Interviewer: A glutamine sits in a loop of the target, between a proline-glycine pair and a run of hydrophobic residues. That loop belongs to an archaeal DUF4440 domain-containing protein, and our binder is an antibody Fv.

The target is: MGDKRDTDRARAELERVDAMWAAAAAGRDVERIVSFWADDAIVIPPGQLAIIGKDAIRDYVTASLKIPGFSIQWKTTRFTIARACDLAYGVGTNQVSFNDENGNRVTLGGKAVTIWRTDNGGVWKCVVDIWNDDPPPEK

The starting antibody is: VH: EVQLQESGPSLVKPSQTLSLTCSVTGDSLTRGYWNWIRKFPGNKLEYMGYIFYIGLIKYNPSLKSRISITRDTSKNQYYLQLNSVTTEDTATYYCARNTYDYALAYWGQGTTLTVSS VL: DVLMTQTPLSLPVSLGDQASISCRSSQSLDRLGLEIYLEWYLQKPGQSPKLLIYKVSNRASGVPDRFSGSGSGTDFTLKISRVEAEDLGVYYCFQITYSSSTFGAGTKLELK

Structure prediction before any mutation:
């Protein structure tokens, strides 16, 4: 508990969970996507009120998937695991894409922080999910 | 400074579709929240819904299957459609814009729409 | 959905009176110590609604200090320390959460 071997094992499991989450997002399965957040999770998207709790997060995911052409992709570049292996954070990049009202493809690149919790060897759940957008690229 | 102005017909027959336009100056529809509110006879206000700049839409559940909010960023306008109207939809309709703190600080003048045979 | 119950519905006053308007939500608006988005609006005859108070207790620009807002949880209050003729009209509370945005039914502030 808390040695390098324990944190390496926890990191590998969290990387596997994050990959499963990305696959759920690509599959557009609302309940599977939502299952990766804890019941008390907080989602903080750019320019929106904080979305608190799993019911509100489900509504948010459902509404997002109704945006024409909506897709989200991300890559967590680093997971940092607490010594007790009960808390972690991930830092990474993301892209949100959609079609505007004229059918033009819009892509918003950004960076994200996720915070994760488990009970020593339990299932990792995301408890805080925050991101913001980079400036749009110049044309 | 943001300015909003509602326009559209003042009279619509029952069972038809209500269609209103909000024209915006002093800000771009590619940022923020763009709202519709109505006031009934007897002074009750009802929040109807919004369109957010990435195209995220949220409607009052009481209007769910009848309401549509759309936009045209090239004209800097956003729109309200309400299908299958009844006399209970007679109201003054407002468009409104949130501040940074989500408060409805900018309102149009309102347009009164009567649903009558 | 969050129901906002506003009392009284009609409030007759004399100029110079103190006025108090109550707004109660059907569920707590507390957000884990985050800001509570509870607002007060005044609609004067012939005008659009005007923001008075945002985030429970903050006066909007140009709003006189005789207006104050307070509250937490489910119970919120707007007070006017000395009513002036320009304050007459209908007052609305309004709450904003991700899942719900709802107005109270309004309180008409009118002369006796």
């Amino acid at each position: 508990m808390g040695d390098k071997r324990d944190t390496d094992r926890a990191r590998a499991e969290l990387e596997r969970v994050d990959a499963m989450w990305a696959a759920a997002a690509a599959g557009r399965d609302v309940e599977r996507i939502v299952s990766f957040w804890a019941d008390d999770a907080i989602v903080i998207p750019p320019g929106q009120l904080a979305i608190i709790g799993k019911d509100a997060i489900r509504d948010y995911v459902t509404a997002s998937l109704k945006i024409p052409g909506f897709s989200i992709q991300w890559k967590t570049t680093r997971f940092t695991i607490a010594r007790a292996c009960d808390l972690a954070y991930g830092v990474g990049t993301n892209q949100v894409s959609f079609n505007d009202e004229n059918g033009n493809r819009v892509t918003l690149g950004g960076k994200a922080v996720t915070i994760w919790r488990t009970d020593n060897g339990g299932v990792w759940k995301c408890v805080v999910d925050i991101w913001n957008d980079d400036p749009p690229p110049e044309k | 400074e943001v300015q909003l102005q509602e326009s559209g017909p003042s009279l619509v027959k029952p069972s038809q579709t209500l269609s209103l336009t909000c024209s915006v100056t002093g800000d771009s529809l590619t940022r923020g929240y763009w709202n519709w509110i109505r006031k009934f006879p007897g002074n009750k206000l009802e929040y109807m819904g919004y369109i957010f700049y990435i195209g995220l839409i949220k409607y009052n559940p009481s209007l769910k299957s009848r309401i549509s909010i759309t936009r045209d960023t090239s004209k800097n306008q956003y729109y309200l459609q309400l299908n299958s109207v009844t006399t209970e939809d007679t109201a003054t309709y407002y468009c409104a814009r949130n501040t940074y703190d989500y408060a409805l600080a900018y309102w149009g003048q309102g347009t009164t729409l009567t649903v009558s045979s | 959905d969050v129901l906002m119950t506003q009392t009284p519905l009609s409030l007759p006053v004399s100029l110079g009176d103190q006025a108090s308007i109550s707004c109660r939500s059907s569920q707590s608006l507390d957000r884990l110590g985050l800001e509570i988005y509870l607002e007060w609006y005044l609609q004067k005859p012939g005008q659009s609604p005007k923001l008075l108070i945002y985030k429970v207790s903050n006066r909007a620009s140009g709003v006189p200090d005789r207006f104050s807002g307070s509250g937490s949880g489910t119970d919120f209050t707007l007070k006017i320390s000395r009513v002036e003729a320009e304050d007459l009209g209908v007052y609305y509370c309004f709450q904003i959460t991700y899942s719900s945005s709802t107005f109270g039914a309004g309180t008409k502030l009118e002369l006796k």

How do they meet?

Designer: Every structure here is a prediction, and every statement about binding is inferred from one, without measurement. Numbering is sequential along each chain. HC and LC mark the antibody's heavy and light chains, and unmarked residues are the target's.

That glutamine is Gln48, flanked by HC Phe52 and HC Tyr102. CDR-H2 also covers Tyr60, Ala63, Ile67 and Phe98, while the light chain lies against Ile42, Leu49, Ile51 and Ile52. The heavy framework reaches Glu101. This design is our initial reference, and any mutant predicted to bind better replaces it.

Interviewer: What does HC F52Y + HC L56I + HC I57N do?

Designer: It is predicted to bind worse. HC Tyr52 keeps Gln48 but loses Gly47. HC Leu56 spanned Tyr60, Ala63 and Ile67, whereas isoleucine, which branches nearer the backbone, reaches only Ile67. HC Thr73 also loses its hydrogen bonds to Glu101. The thinner packing may explain the result.

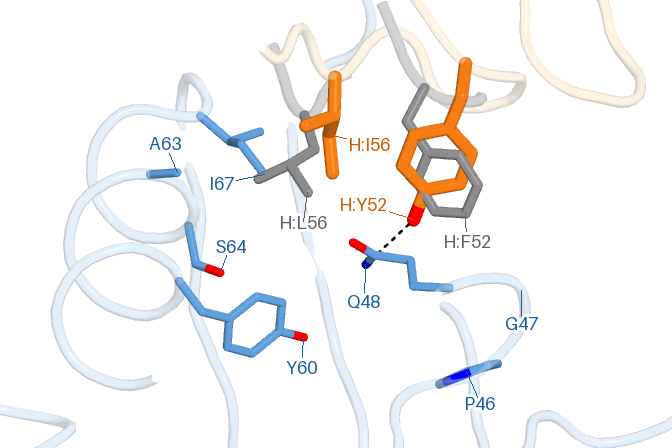
HC L56I and HC F52Y near Gln48, Tyr60 and Ile67, with old side chains gray, new ones orange and target residues blue. Dashes in these pictures mark polar contacts in a single prediction; only those that persist from model to model count as bonds in the text.

Interviewer: And HC Y33S + LC Y98A?

Designer: Predicted binding is worse. LC Tyr98 in CDR-L3 lay against Ile51 and Tyr60, and alanine retains only Ile51. HC Ser33 gives up a light touch on the Gln48 loop. Both changes remove rings that probably help fill the interface.

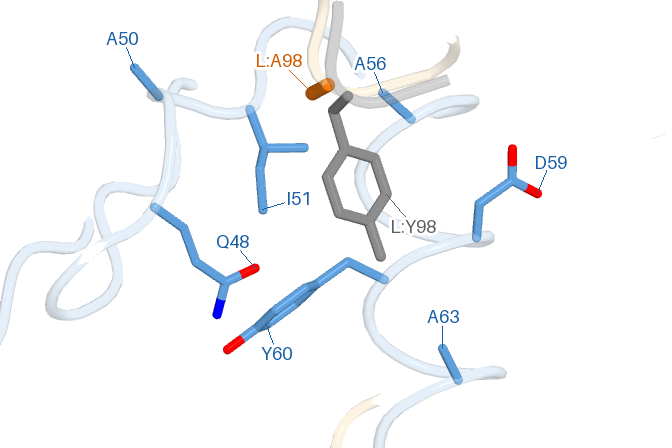
LC Y98A beside Ile51 and Tyr60.

Interviewer: What about HC I57W + LC T97N?

Designer: This mutant is also predicted to bind worse. The tryptophan settles against Ala63 and Lys66, where isoleucine only grazed Ala63, and LC Asn97 loses a faint contact with Leu49. The contacts offer no clear explanation.

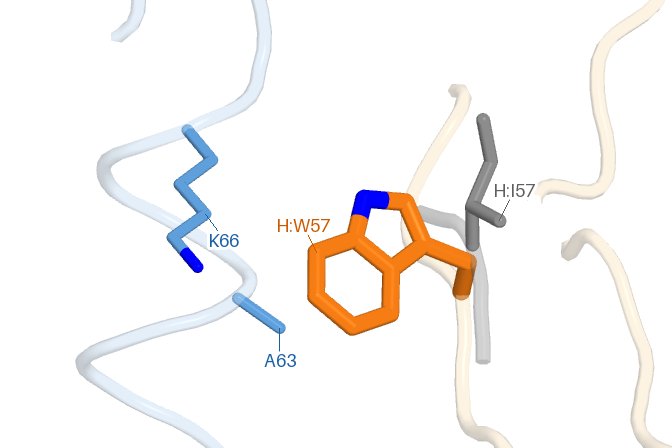
HC I57W with Ala63 and Lys66.

Interviewer: How does HC G32R + LC R31Y fare?

Designer: It is predicted to bind about as well as the reference, which stays. HC position 32 has no stable contact either way, and LC Tyr31 rests on Ile52 as arginine did. That contact apparently needs no positive charge.

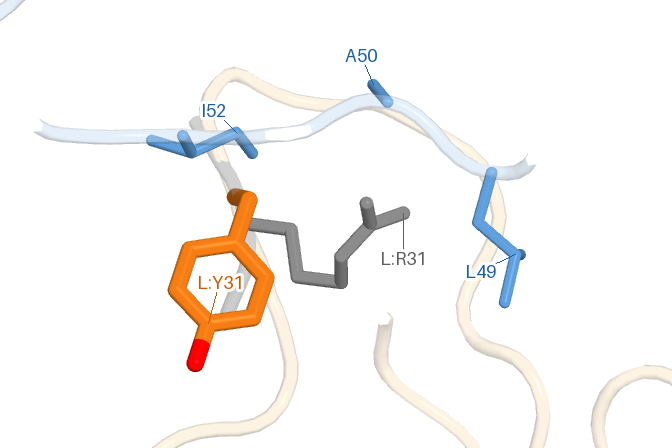
LC R31Y near Leu49, Ala50 and Ile52.

Interviewer: Take HC I54Q + HC L56I.

Designer: The prediction is far worse binding. HC Ile54 sat against Ile67 and Phe98, but glutamine shifts to Leu108. HC Ile56 only brushes Gln48 and Ile67, and HC Thr73's hydrogen bonds to Glu101 vanish. CDR-H2 seems to lose its hold on a hydrophobic patch that offers an amide little.

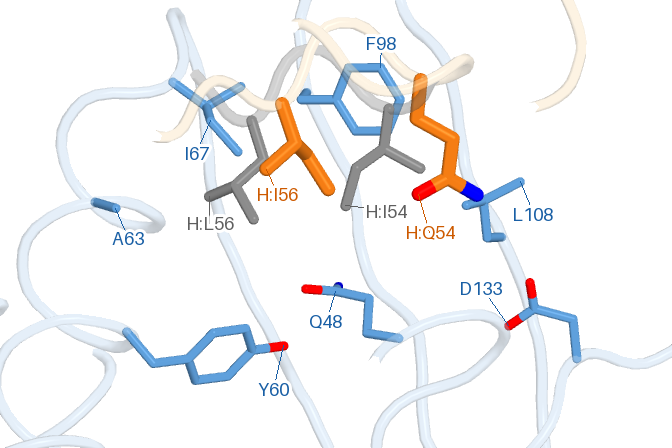
HC L56I and HC I54Q among Tyr60, Ile67, Phe98 and Leu108.

Interviewer: And HC F52D + LC S99T?

Designer: It is predicted to bind far worse, and the complex has no reliable arrangement. HC Phe52 covered Gly47 and Gln48, while LC Ser99 only skimmed Ala56. Burying a carboxylate in place of that ring could be costly, though the two mutations aren't separated.

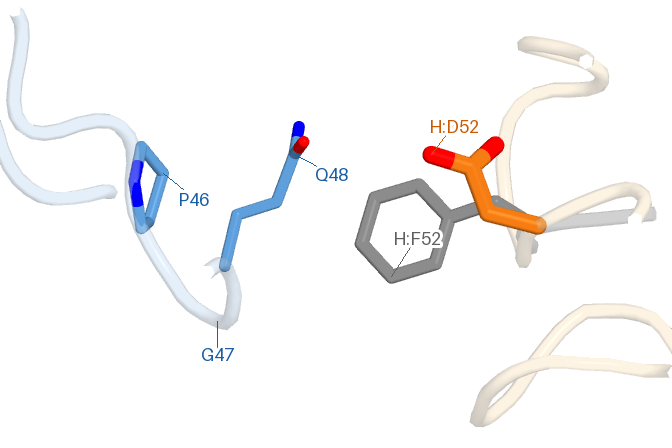
HC F52D at Pro46, Gly47 and Gln48.

Interviewer: What happens with HC F52Q + HC L56H + HC Y102R?

Designer: Modelled binding is far worse. HC Gln52 leaves the loop, and HC Arg102 keeps Leu49 but loses Gln48. HC His56 retains leucine's partners and adds Ser64. New hydrogen bonds to Gln48 and Pro46 appear elsewhere, as does a salt bridge from HC Lys58 to Asp59. They seem a poor substitute for the rings around Gln48.

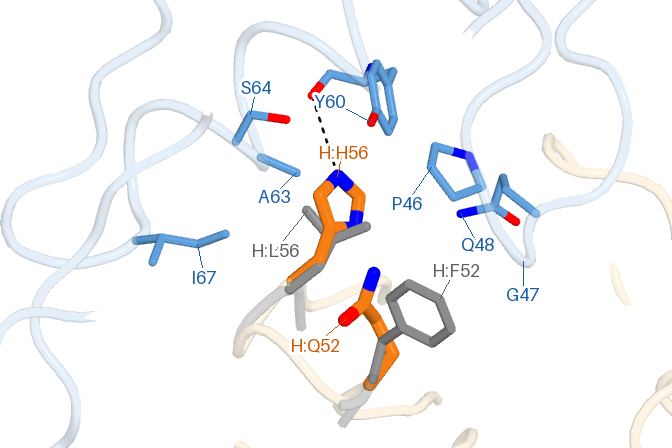
HC L56H and HC F52Q near Gln48, Tyr60, Ser64 and Ile67.

Interviewer: How about HC Y33N + HC G55E?

Designer: That pair is predicted to bind worse. HC Asn33 only grazes the loop. HC Glu55 reaches Phe98 and Asp100 and hydrogen-bonds to the Glu101 backbone, but it also brings its negative charge close to Glu101's. Repulsion may outweigh the gains, and losing the tyrosine could contribute.

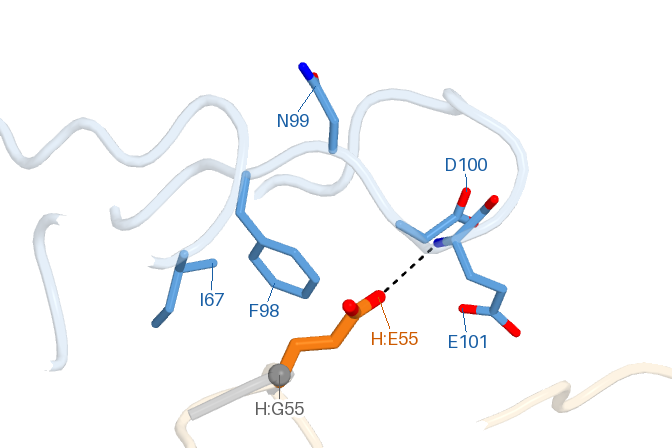
HC G55E beside Phe98, Asp100 and Glu101.

Interviewer: What comes of HC Y102F + LC I96Q?

Designer: It is predicted to bind better, so both mutations enter the reference. In CDR-H3, HC Phe102 gives up tyrosine's hydrogen bond to the Gln48 backbone, but adds Gly47 to its contacts with Gln48 and Leu49. LC Gln96 presses on Leu49, which isoleucine hardly reached, and LC Tyr98 gains Ala56. Closer packing plausibly repays the lost bond, though neither mutation can claim the credit alone.

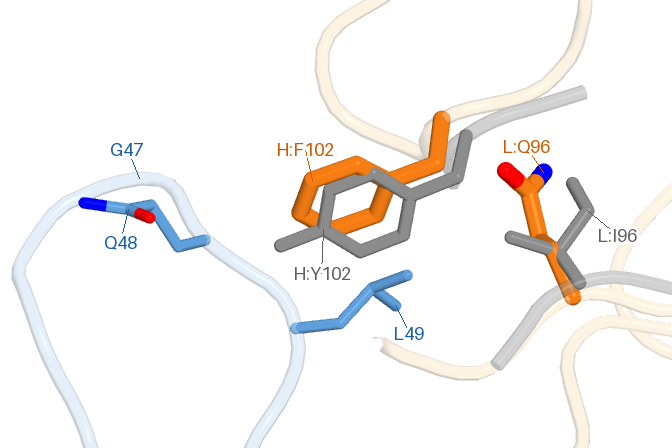
HC Y102F and LC I96Q around Gly47, Gln48 and Leu49.

Interviewer: From there, what does HC I54K + LC R31K do?

Designer: Predicted binding becomes far worse. HC Lys54 abandons Ile67 and Phe98 for Leu108 and a salt bridge with Asp133. LC Lys31 scarcely reaches Ile52, and LC Leu32 loses it too. The new charge pair apparently cannot make up for hydrophobic contacts lost on both chains.

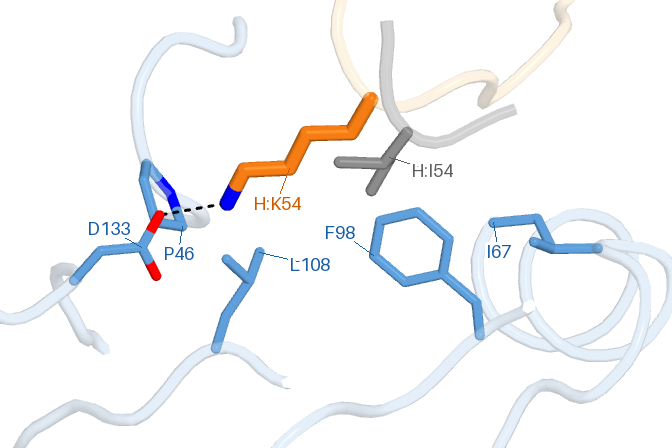
HC I54K among Ile67, Phe98, Leu108 and Asp133.

Interviewer: And HC Y53H + HC L56F + LC Q96E?

Designer: This one is predicted to bind far worse, although its contacts change little. HC His53 loses faint contacts with Leu108 and Asp133, HC Phe56 keeps leucine's partners, and LC Glu96 still meets Leu49. Crowding by the ring or a charge against Leu49 might matter, but the contacts don't settle it.

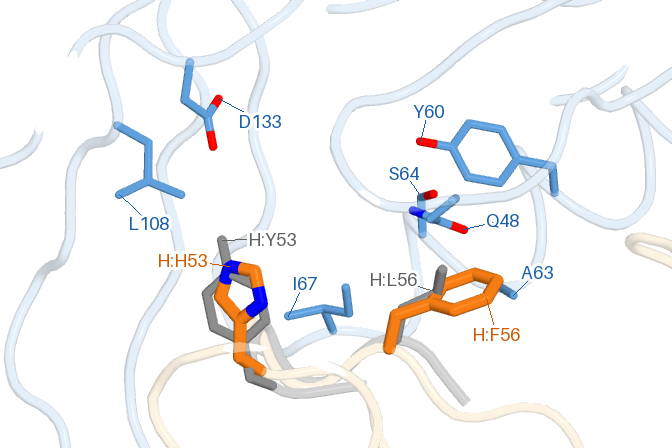
HC L56F and HC Y53H with Tyr60, Ile67, Leu108 and Asp133.

Interviewer: What about HC F52Y + HC I54L?

Designer: Far worse binding is predicted. HC Tyr52 gains hydrogen bonds to the backbone of Pro46 and Gly47, but HC Leu54 trades Ile67 for Leu108. HC Leu56 loses Tyr60, and HC Thr73 loses its backbone hydrogen bond to Glu101. Glutamine and lysine at HC position 54 also moved to Leu108, which suggests that shape matters there as well as hydrophobicity.

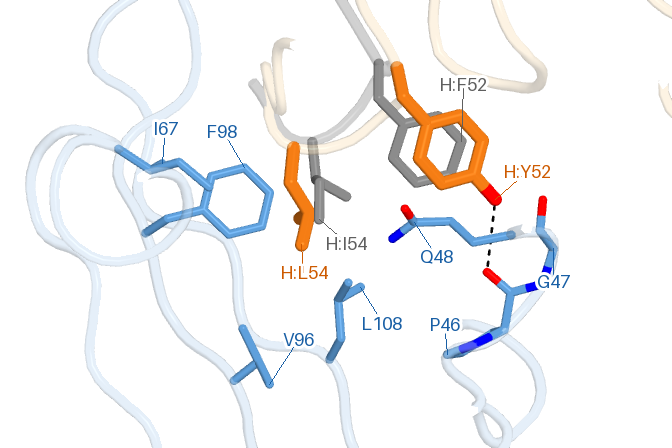
HC F52Y and HC I54L near Pro46, Gly47, Ile67, Phe98 and Leu108.

Interviewer: How does HC Y33D + LC L32E + LC Y37Q turn out?

Designer: It is predicted to bind far worse, with no dependable placement on the target. In the reference, HC Tyr33 hydrogen-bonds to the Gly47 backbone and lies on Gln48, LC Leu32 covers Ile42 and Ile52, and LC Tyr37 meets Leu49. Acids and an amide probably suit this largely nonpolar surface poorly.

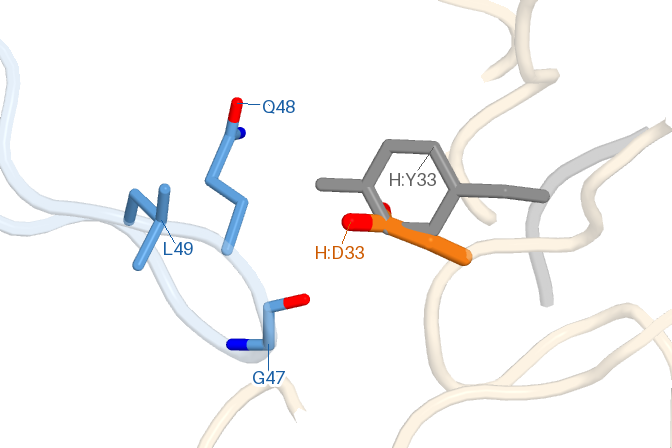
HC Y33D beside Gly47, Gln48 and Leu49.

Interviewer: And LC R31Q + LC L34F + LC E35P?

Designer: This mutant is predicted to bind better, and all three CDR-L1 mutations join the reference. LC Leu34 only skimmed Ala50 and Ile52, whereas phenylalanine lies against both and reaches Ile42. LC Gln31 keeps Ile52, and LC position 35 stays out of steady contact. Fuller coverage by the ring is a plausible cause, but the proline might also help by stiffening the loop.

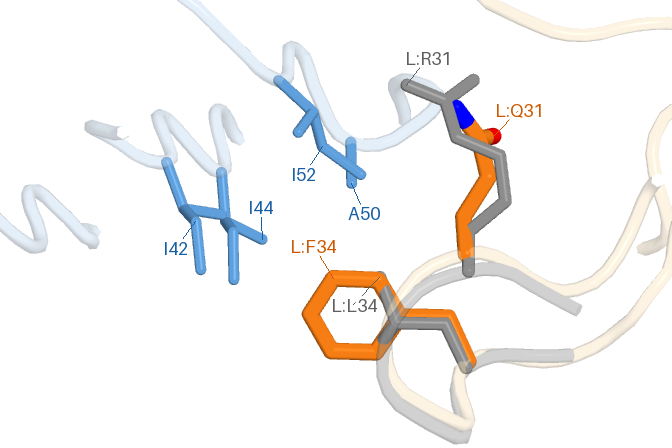
LC L34F and LC R31Q near Ile42, Ile44, Ala50 and Ile52.

Interviewer: What does HC T99N + LC L32D do to that reference?

Designer: It makes predicted binding worse. HC position 99 has no stable contact before or after, while LC Asp32 pulls back from Ile42 and Ile52. LC Phe34 gains Ile44, but LC Tyr98 loses Ala56 and a hydrogen bond to the Tyr60 backbone. A short, charged side chain facing isoleucines is the likelier cause.

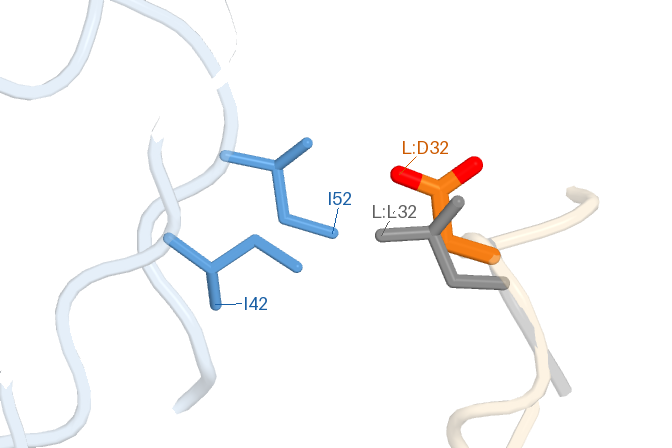
LC L32D with Ile42 and Ile52.

Interviewer: How about HC G32Y + HC Y100G?

Designer: Predicted binding is essentially unchanged, so the reference stays. Neither position holds a contact, and HC Tyr33 simply moves its hydrogen bond from the backbone of Gly47 to that of Leu49.

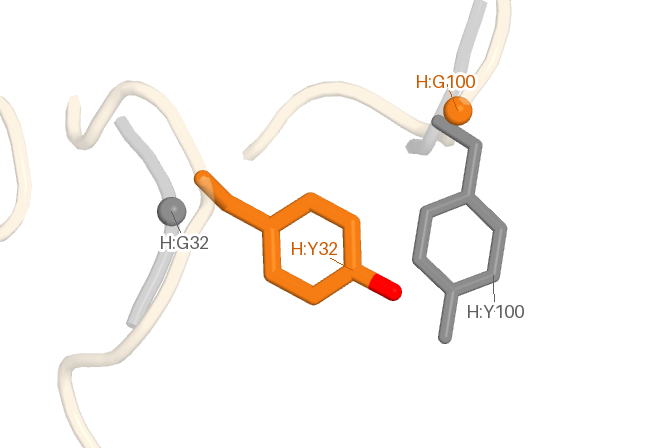
HC G32Y and HC Y100G, with no target residue near enough to draw.

Interviewer: And HC I57V + HC T99N + LC S101A?

Designer: It is predicted to bind about the same and isn't kept. HC Val57 grazes Ala63 as isoleucine did, and the other positions make no lasting contact. The apparent tolerance of HC T99N here supports suspecting LC L32D earlier.

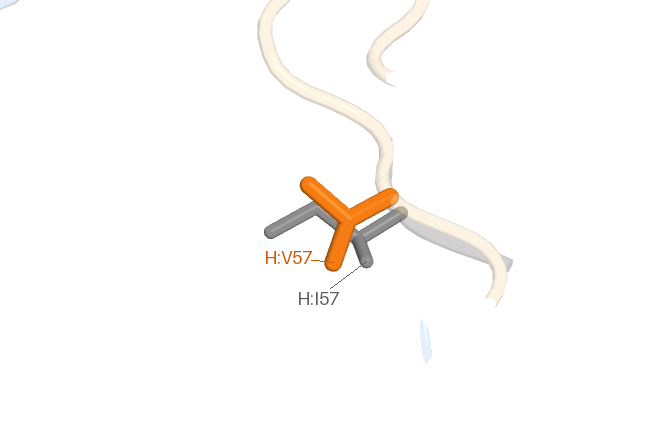
HC I57V, with no target residue close enough to show.

Interviewer: Which design is best overall?

Designer: The one carrying HC Y102F + LC R31Q + LC L34F + LC E35P + LC I96Q. It is predicted to bind far better than the start, with a confidently modelled interface.

Its sequence is: VH: EVQLQESGPSLVKPSQTLSLTCSVTGDSLTRGYWNWIRKFPGNKLEYMGYIFYIGLIKYNPSLKSRISITRDTSKNQYYLQLNSVTTEDTATYYCARNTYDFALAYWGQGTTLTVSS VL: DVLMTQTPLSLPVSLGDQASISCRSSQSLDQLGFPIYLEWYLQKPGQSPKLLIYKVSNRASGVPDRFSGSGSGTDFTLKISRVEAEDLGVYYCFQQTYSSSTFGAGTKLELK

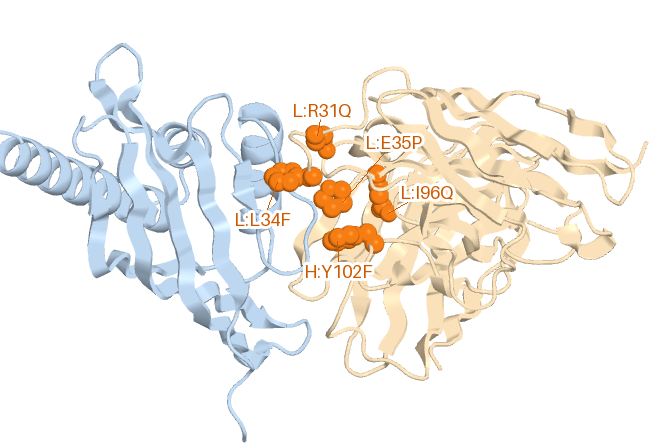
The final complex, with the target pale blue, the binder pale orange and side chains that differ from the start as orange spheres.

Interviewer: So what does this target want from a binder?

Designer: The predictions favor close nonpolar packing, though mutations came in groups, so individual preferences are inferences. The loop from Gly47 to Leu49 suits aromatic rings: HC Tyr33, HC Phe52, HC Phe102 and LC Tyr37. The patch of Tyr60, Ala63, Ile67 and Phe98 suits the particular shapes of HC Ile54 and HC Leu56. Ile42, Ala50 and Ile52 favor hydrophobic cover from LC Leu32 and LC Phe34, while LC Tyr98 bridges Ile51, Ala56 and Tyr60. At the edge, HC Arg71 and HC Thr73 provide a salt bridge and a hydrogen bond to Glu101.

The predictions argue against shrinking those rings, putting charges against the hydrophobic patches, adding an acid beside Glu101, or giving up packing to gain a polar contact.